Interviewer: A tryptophan sits on a strand of this bacterial acylphosphatase, next to a helix, and a nanobody is modelled against both.

The target is MTIQNHRLHAFVSGKVQGVFYRASTEEQAKRIGLNGWVRNLTDGRVELVAVGDEDKLKQLLDWCYKGPENASVKDIHAVWDNTSEIYDDFKQRETC

The starting nanobody is EVQLVESGGGLVQPGGSLRLSCAASGFTSNNYSAAWFRQAPGKEREFVAESLTPYVKVYGASVVGRFTMSRDDSKNTVYLQMNSLRAEDTAVYYCAASPSRPSNRDFDYWGQGTLVTVSS

Folding the sequences together gives this model.
Amino acid sequence: MTIQNHRLHAFVSGKVQGVFYRASTEEQAKRIGLNGWVRNLTDGRVELVAVGDEDKLKQLLDWCYKGPENASVKDIHAVWDNTSEIYDDFKQRETC
Amino acid sequence: EVQLVESGGGLVQPGGSLRLSCAASGFTSNNYSAAWFRQAPGKEREFVAESLTPYVKVYGASVVGRFTMSRDDSKNTVYLQMNSLRAEDTAVYYCAASPSRPSNRDFDYWGQGTLVTVSS
Repeated sequence: MTIQNHRLHAFVSGKVQGVFYRASTEEQAKRIGLNGWVRNLTDGRVELVAVGDEDKLKQLLDWCYKGPENASVKDIHAVWDNTSEIYDDFKQRETC
Repeated sequence: EVQLVESGGGLVQPGGSLRLSCAASGFTSNNYSAAWFRQAPGKEREFVAESLTPYVKVYGASVVGRFTMSRDDSKNTVYLQMNSLRAEDTAVYYCAASPSRPSNRDFDYWGQGTLVTVSS
């Protein structure tokens, strides 16, 4: 069994809602070739889970710090794990 | 030349705390990523934490909530605060760093390691 699926669970703080952050994250994740999801949180953060190759996850994380043009990212707190979770797409989820 | 020197390891009881330091010298700027890895006897080296920038931190699932990584750029020092230590945290801890890196590069520089033993 090859364990090449890594999981990145990240919380993004700053001016990250109302600036197309979720839609841009979805676009980037799909471009890179990652599956998972992204959503807004009621406390103002953006939360995402991405699953895939380690190098691709690092690419997504690097992008998340930049964000779309109107975003202002203050901090990212992320957790790195190995996973057997399976996603077949990357999509936005409802605000929680 | 770039050098990384870890310190702060030692013997601590379960539930205890330790703070590891990694003094970095020889970088031409403070624009470098830094990380902590650990290796227990007979096991493969395990990722612990990484600071891609001062604002972007990634933790291994086994340590999240217990370990906190920080940097003090004025002292060129990277820290790992380890709380609620468990026997399974026993390992040699290594500091690693690279000048500004894309997400798919290995770390260029490694320290010698500092031993942390968690034992009653």

How do they meet?

Designer: Numbering each chain sequentially, that tryptophan is target W80. The binder's CDR2 pairs backbone to backbone with target I76, A78 and W80, while its side chains reach L61 and Y65 on the helix. All structures here are computed, and every effect on binding is judged from those models, not measured.

Interviewer: Take Y55D+V58T. Binder Y55 rests against target Y65 and D75, with a backbone bond to I76, and V58 against A78 and W80.

Designer: The modelled interface deteriorates sharply, leaving no reliable pose. Aspartate may be repelled by target D75, and threonine adds polarity beside nonpolar groups, but either could be responsible.

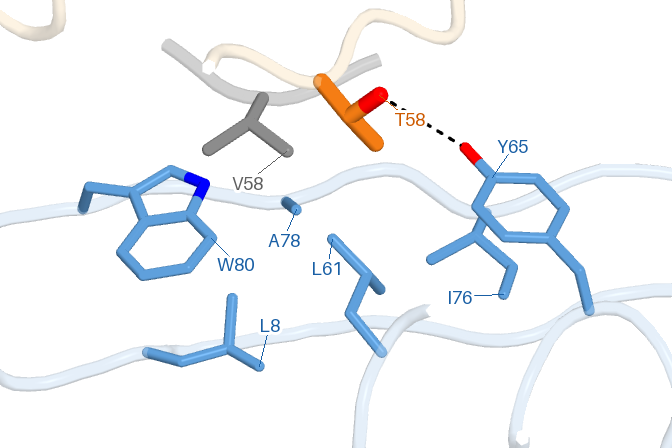
V58T near target L61, A78 and W80, with the old side chain gray, the new one orange and target residues blue. Only one of the repeated predictions is pictured each time, with dashes for its possible hydrogen bonds; the text goes by what most predictions agree on, which may be fewer bonds.

Interviewer: What about Y55K+P102A? It replaces the same tyrosine, plus a CDR3 proline with no consistent contact.

Designer: That is predicted to be helpful, and becomes the template, our running best. Lysine keeps the contact with target Y65 and the backbone bond to I76, while alanine grazes target K58. A positive charge may suit the neighborhood of D75, though the changes share the credit.

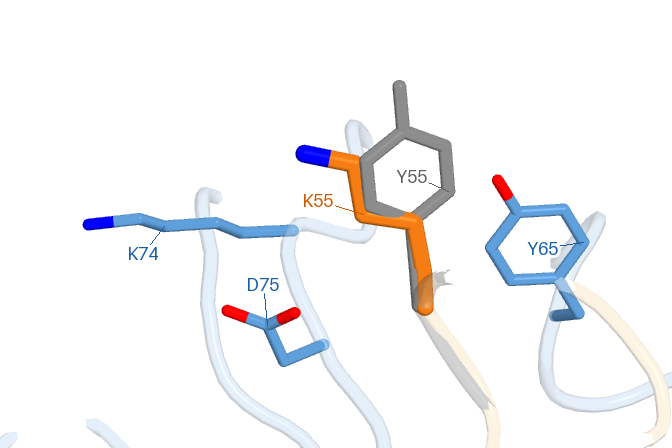
Y55K beside target Y65, K74 and D75.

Interviewer: And L52I+V58S+R101K+R105H? Binder L52 touches target L61, and V58 touches A78 and W80. R101 forms a salt bridge with target D62, and R105 forms one with E54 while leaning on W80.

Designer: Together they are predicted to be harmless, without gain, so the template stays. Isoleucine still meets target L61, lysine keeps the D62 bridge, and serine touches A78 and hydrogen-bonds to W80. Histidine only brushes target E54 and K58, so the E54 bridge looks dispensable in this combination.

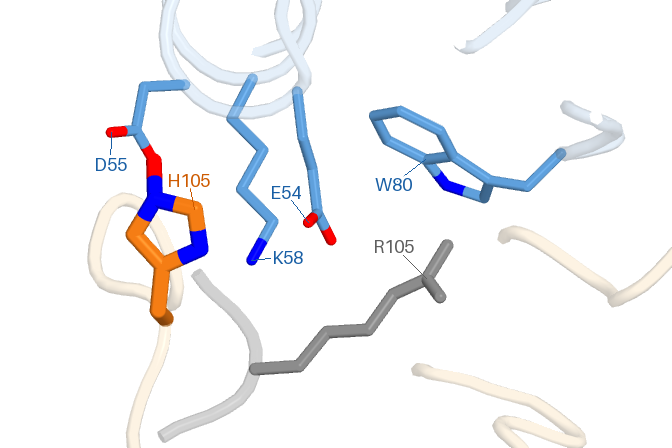
R105H among target E54, D55, K58 and W80.

Interviewer: In T53E+V56Y, the binder's threonine lies against target Y65, and its valine nestles among L61, Y65 and I76.

Designer: This is predicted to be very harmful, and no dependable placement emerges. Tyrosine is probably too large for that space between helix and strand, and glutamate may be unwelcome near target D62.

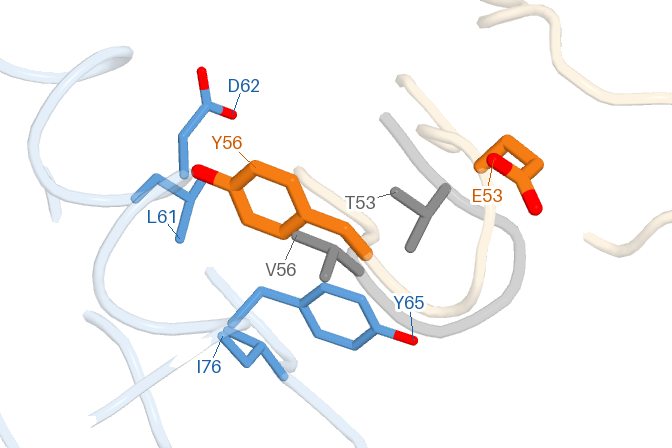
V56Y and T53E, laid onto the earlier design's pose, near target L61, D62, Y65 and I76.

Interviewer: How does V58H+Y59F fare? Binder V58 meets target A78 and W80, while Y59 lies on H77 and bonds to A78 and W80 through its backbone.

Designer: Again the modelled interface deteriorates severely, with the pose left uncertain. Phenylalanine merely drops a hydroxyl, so I suspect the bulky, polar histidine, although neither is tested alone.

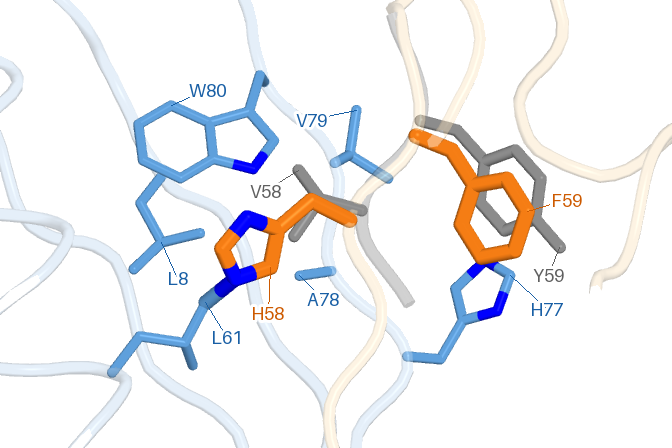
Y59F and V58H near target H77, A78, V79 and W80.

Interviewer: Consider T53A+Y59H, replacing the threonine against target Y65 and the tyrosine against H77.

Designer: The modelled interface improves, making this the template. Alanine still touches target Y65. Histidine keeps the backbone bonds to A78 and W80 but gives up the H77 contact. Smaller side chains may let the strands settle together, though the contacts don't explain the gain.

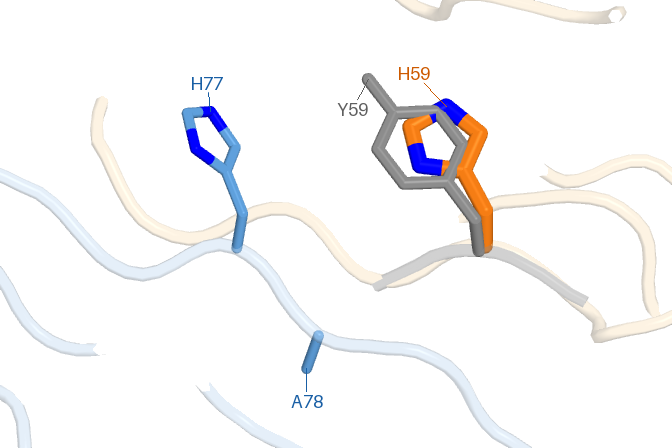
Y59H beside target H77 and A78.

Interviewer: K57T+S100R+S103G+N104R spans CDR2 and CDR3. Binder K57 makes backbone bonds to target I76 and A78, S100 has no regular partner, and S103 and N104 hydrogen-bond to target D55.

Designer: The set is predicted to be helpful and is carried forward as the template. Threonine preserves the strand pairing, and R100 reaches target Y65. The backbones of G103 and R104 now bond to target D62 and K58, respectively. Binder R101 loses its packing on D62 and A102 a backbone bond to K58, while R105 no longer sits near K58's like charge. CDR3 seems to find a better seat on the helix, but no single change can claim that.

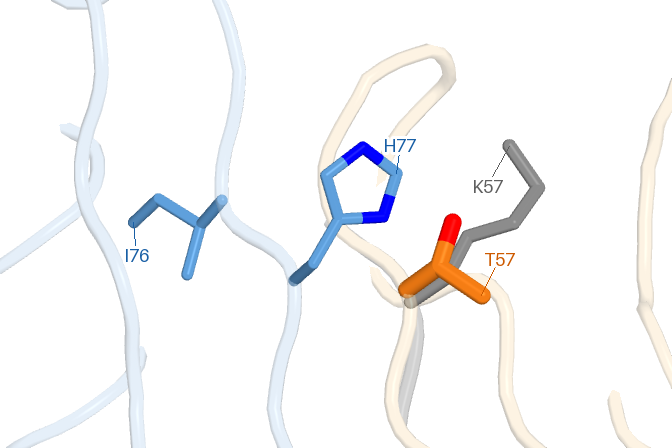
K57T alongside target I76 and H77.

Interviewer: What happens with V56T+H59Y? The valine touches target L61, Y65 and I76, and the histidine bonds to the strand through its backbone.

Designer: A large deterioration shows up in the modelled interface. Tyrosine regains target H77, but threonine retains only I76. It has nearly valine's shape, so its hydroxyl may suit this greasy spot poorly. The returning tyrosine could also contribute.

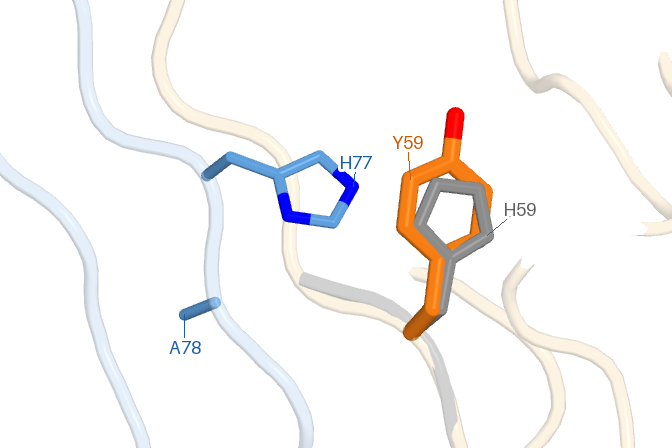
H59Y next to target H77 and A78.

Interviewer: In R100K+G103S, the arginine is the one on target Y65, and the glycine's backbone bonds to D62.

Designer: The pair is predicted to be harmful. Lysine finds no lasting contact, serine just skims target D55 and K58, and binder R105 leaves W80. Arginine's flat end may suit an aromatic ring better, and glycine may permit a turn that serine resists.

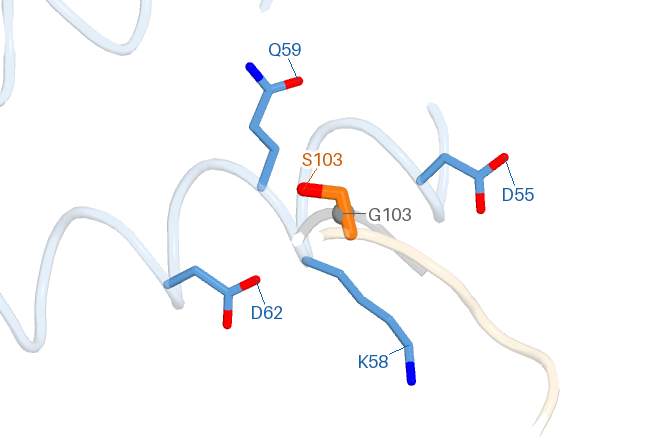
G103S near target D55, K58, Q59 and D62.

Interviewer: And P54T+V58L? Binder P54 has no stable contact, and V58 sits against target A78 and W80.

Designer: Here the modelled interface deteriorates greatly. Threonine also lacks a partner, while leucine adds target V79 and binder R105 picks up D55, so contacts alone don't account for it. Proline may be holding CDR2 in shape, or leucine may fit the paired strands awkwardly.

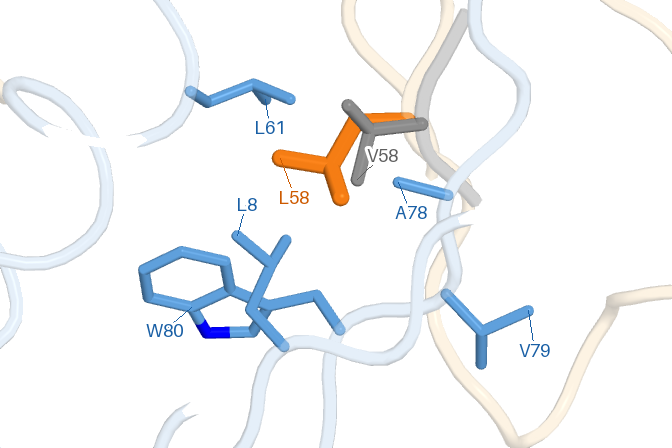
V58L among target L61, A78, V79 and W80.

Interviewer: V56W+A102F replaces the valine among target L61, Y65 and I76, and an alanine now resting on D62.

Designer: The predicted harm is large, with no trustworthy pose. Both put big rings where small residues lie against the target, so crowding is plausible at either position.

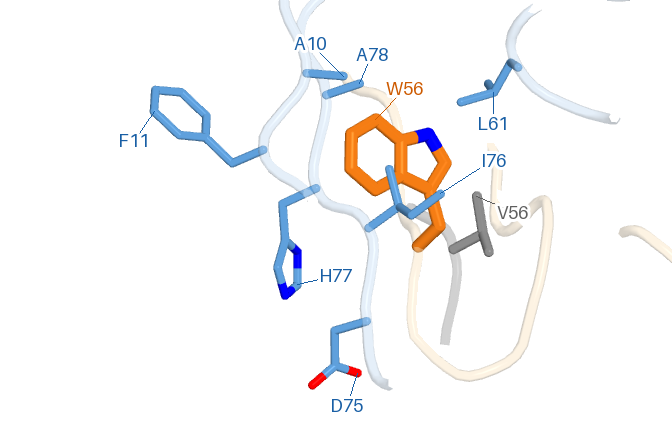
V56W, laid onto the earlier design's pose, near target L61, D75, I76 and A78.

Interviewer: What of T57H+V58I? Binder T57 pairs with the backbone of target I76 and A78, and V58 contacts A78 and W80.

Designer: The modelled interface is about level, and the template stays. Histidine keeps the pairing, and isoleucine adds target L61 as binder V56 loses it. Binder K55 gains Y65 and R100 a salt bridge to D62, while R104 loses its bond to K58 and R105 its contact with W80. The gains and losses may simply cancel.

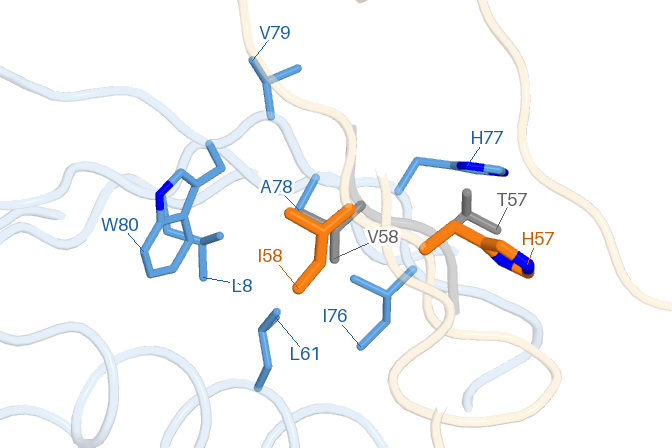
V58I and T57H near target L61, I76, H77, A78 and W80.

Interviewer: Take A53T+H59Y+R101S+R104G. Binder A53 touches target Y65, H59 pairs with the strand, R101 grazes K58 and D62, and R104's backbone bonds to K58.

Designer: That combination is predicted to be strongly harmful. Threonine keeps target Y65 and tyrosine recovers H77, but serine has no steady partner and glycine hardly reaches K58. It undoes an earlier helpful pair and removes positive charge facing a largely acidic helix, and either could matter.

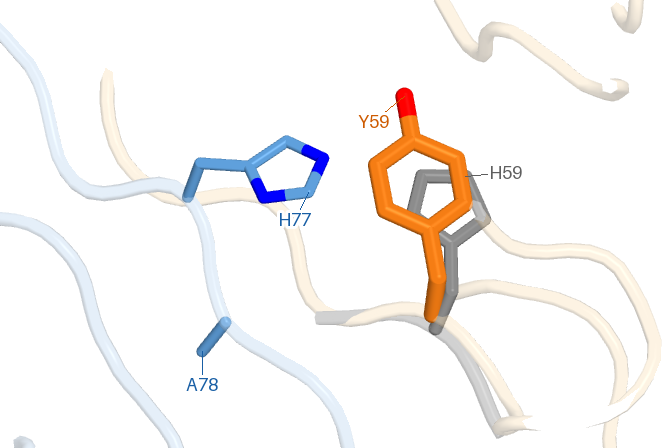
H59Y with target H77 and A78.

Interviewer: How about P54S+K55R+H59D+G103T? Binder P54 has no fixed partner, and K55 now lies on target D75, its backbone bonded to I76. H59 pairs with A78 and W80, and G103 bonds to D62.

Designer: The modelled interface deteriorates. Yet arginine adds target K74 and a salt bridge to D75, aspartate hydrogen-bonds to H77, and binder R100 bridges to D62. Serine remains unengaged, and threonine trades the D62 bond for contact with target Q59. Exposed polar contacts often repay little, and losing proline and glycine may disturb the loops.

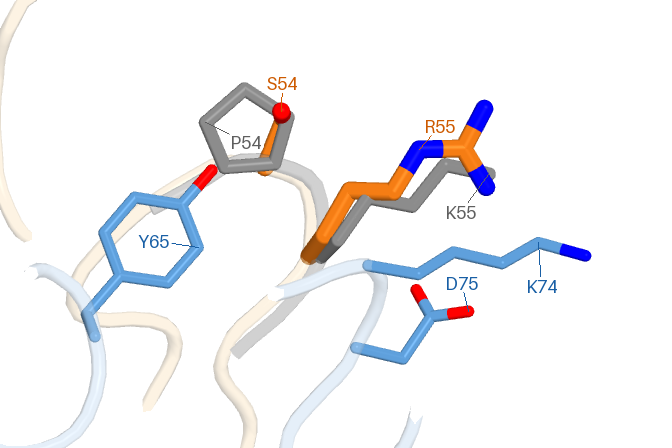
K55R and P54S near target Y65, K74 and D75.

Interviewer: In E50D+R105W, the binder's glutamate forms a salt bridge with target K58, and its arginine leans on W80.

Designer: This design is predicted to be harmful. Tryptophan spreads over target K58, L61 and W80, and binder T57 gains a hydrogen bond to H77. But aspartate, probably too short, loses the bridge, and binder R104 loses its bond to K58. Holding that lysine may be worth more than the added packing.

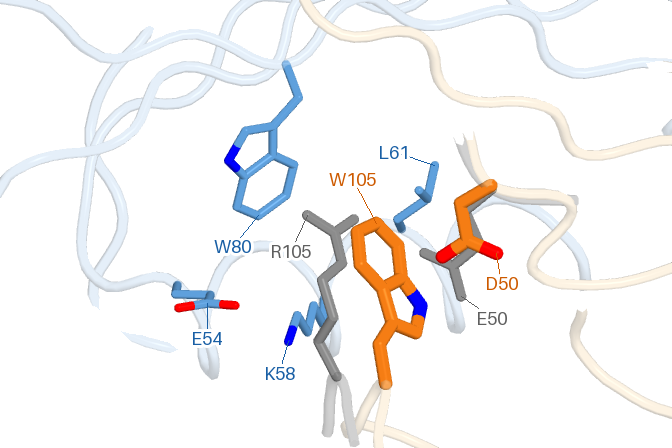
R105W and E50D near target E54, K58, L61 and W80.

Interviewer: And T57G+G103P? Both old residues bond through their backbones, T57 to target I76 and A78, and G103 to D62.

Designer: The modelled interface deteriorates markedly. Glycine keeps the pairing but may make the strand floppy. Proline, which has no backbone NH and restricts the loop, touches target K58 and Q59 without the D62 bond. Binder R105 also slips off W80.

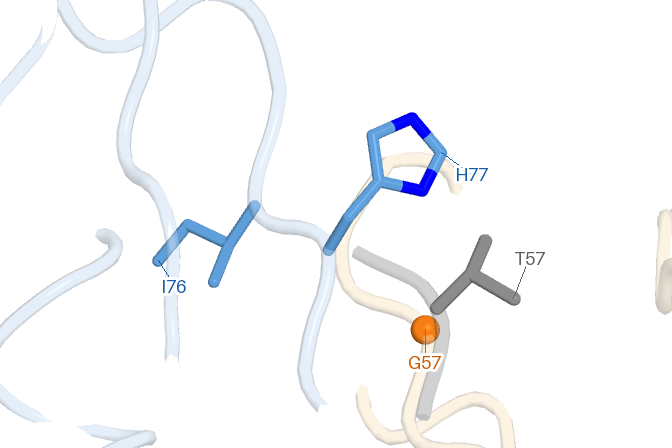
T57G beside target I76 and H77.

Interviewer: Which design is best overall?

Designer: The template carrying T53A+Y55K+K57T+Y59H+S100R+P102A+S103G+N104R. Its modelled interface is confident and greatly improved over the start.

Its sequence is EVQLVESGGGLVQPGGSLRLSCAASGFTSNNYSAAWFRQAPGKEREFVAESLAPKVTVHGASVVGRFTMSRDDSKNTVYLQMNSLRAEDTAVYYCAASPRRAGRRDFDYWGQGTLVTVSS

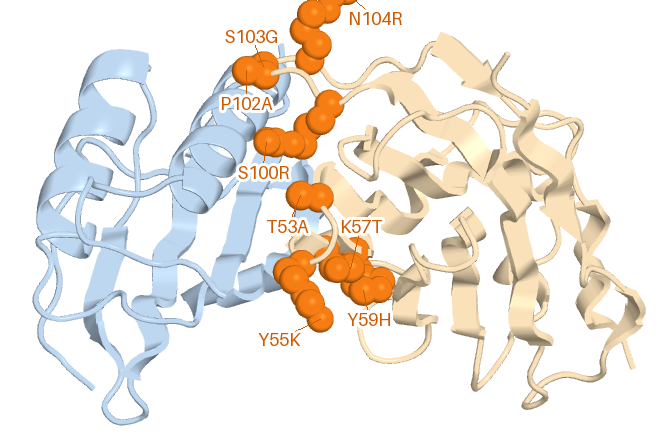
The whole final complex, target pale blue and binder pale orange, with side chains that differ from the start as orange spheres.

Interviewer: So what does this target want from a binder?

Designer: The predictions favor a strand whose backbone pairs with target I76, A78 and W80, using binder positions 55, 57, 59 and 61. On the binder, they favor valine at 56, tucked among target L61, Y65 and I76, and a compact residue at 58, where valine, isoleucine and serine all appear tolerated. Alanine at 53, lysine at 55, threonine or histidine at 57, and histidine at 59 complete that stretch.

Against the helix, they favor binder E50 reaching target K58, R100 on Y65, a small residue at 102, and G103 and R104 offering backbone bonds to D62 and K58.

They disfavor designs with rings or a polar group at binder 56, histidine or leucine at 58, acidic replacements in CDR2, or the loss of P54 or G103. Since the changes always come in groups, each preference is an inference, and extra contacts alone do not guarantee better predicted binding.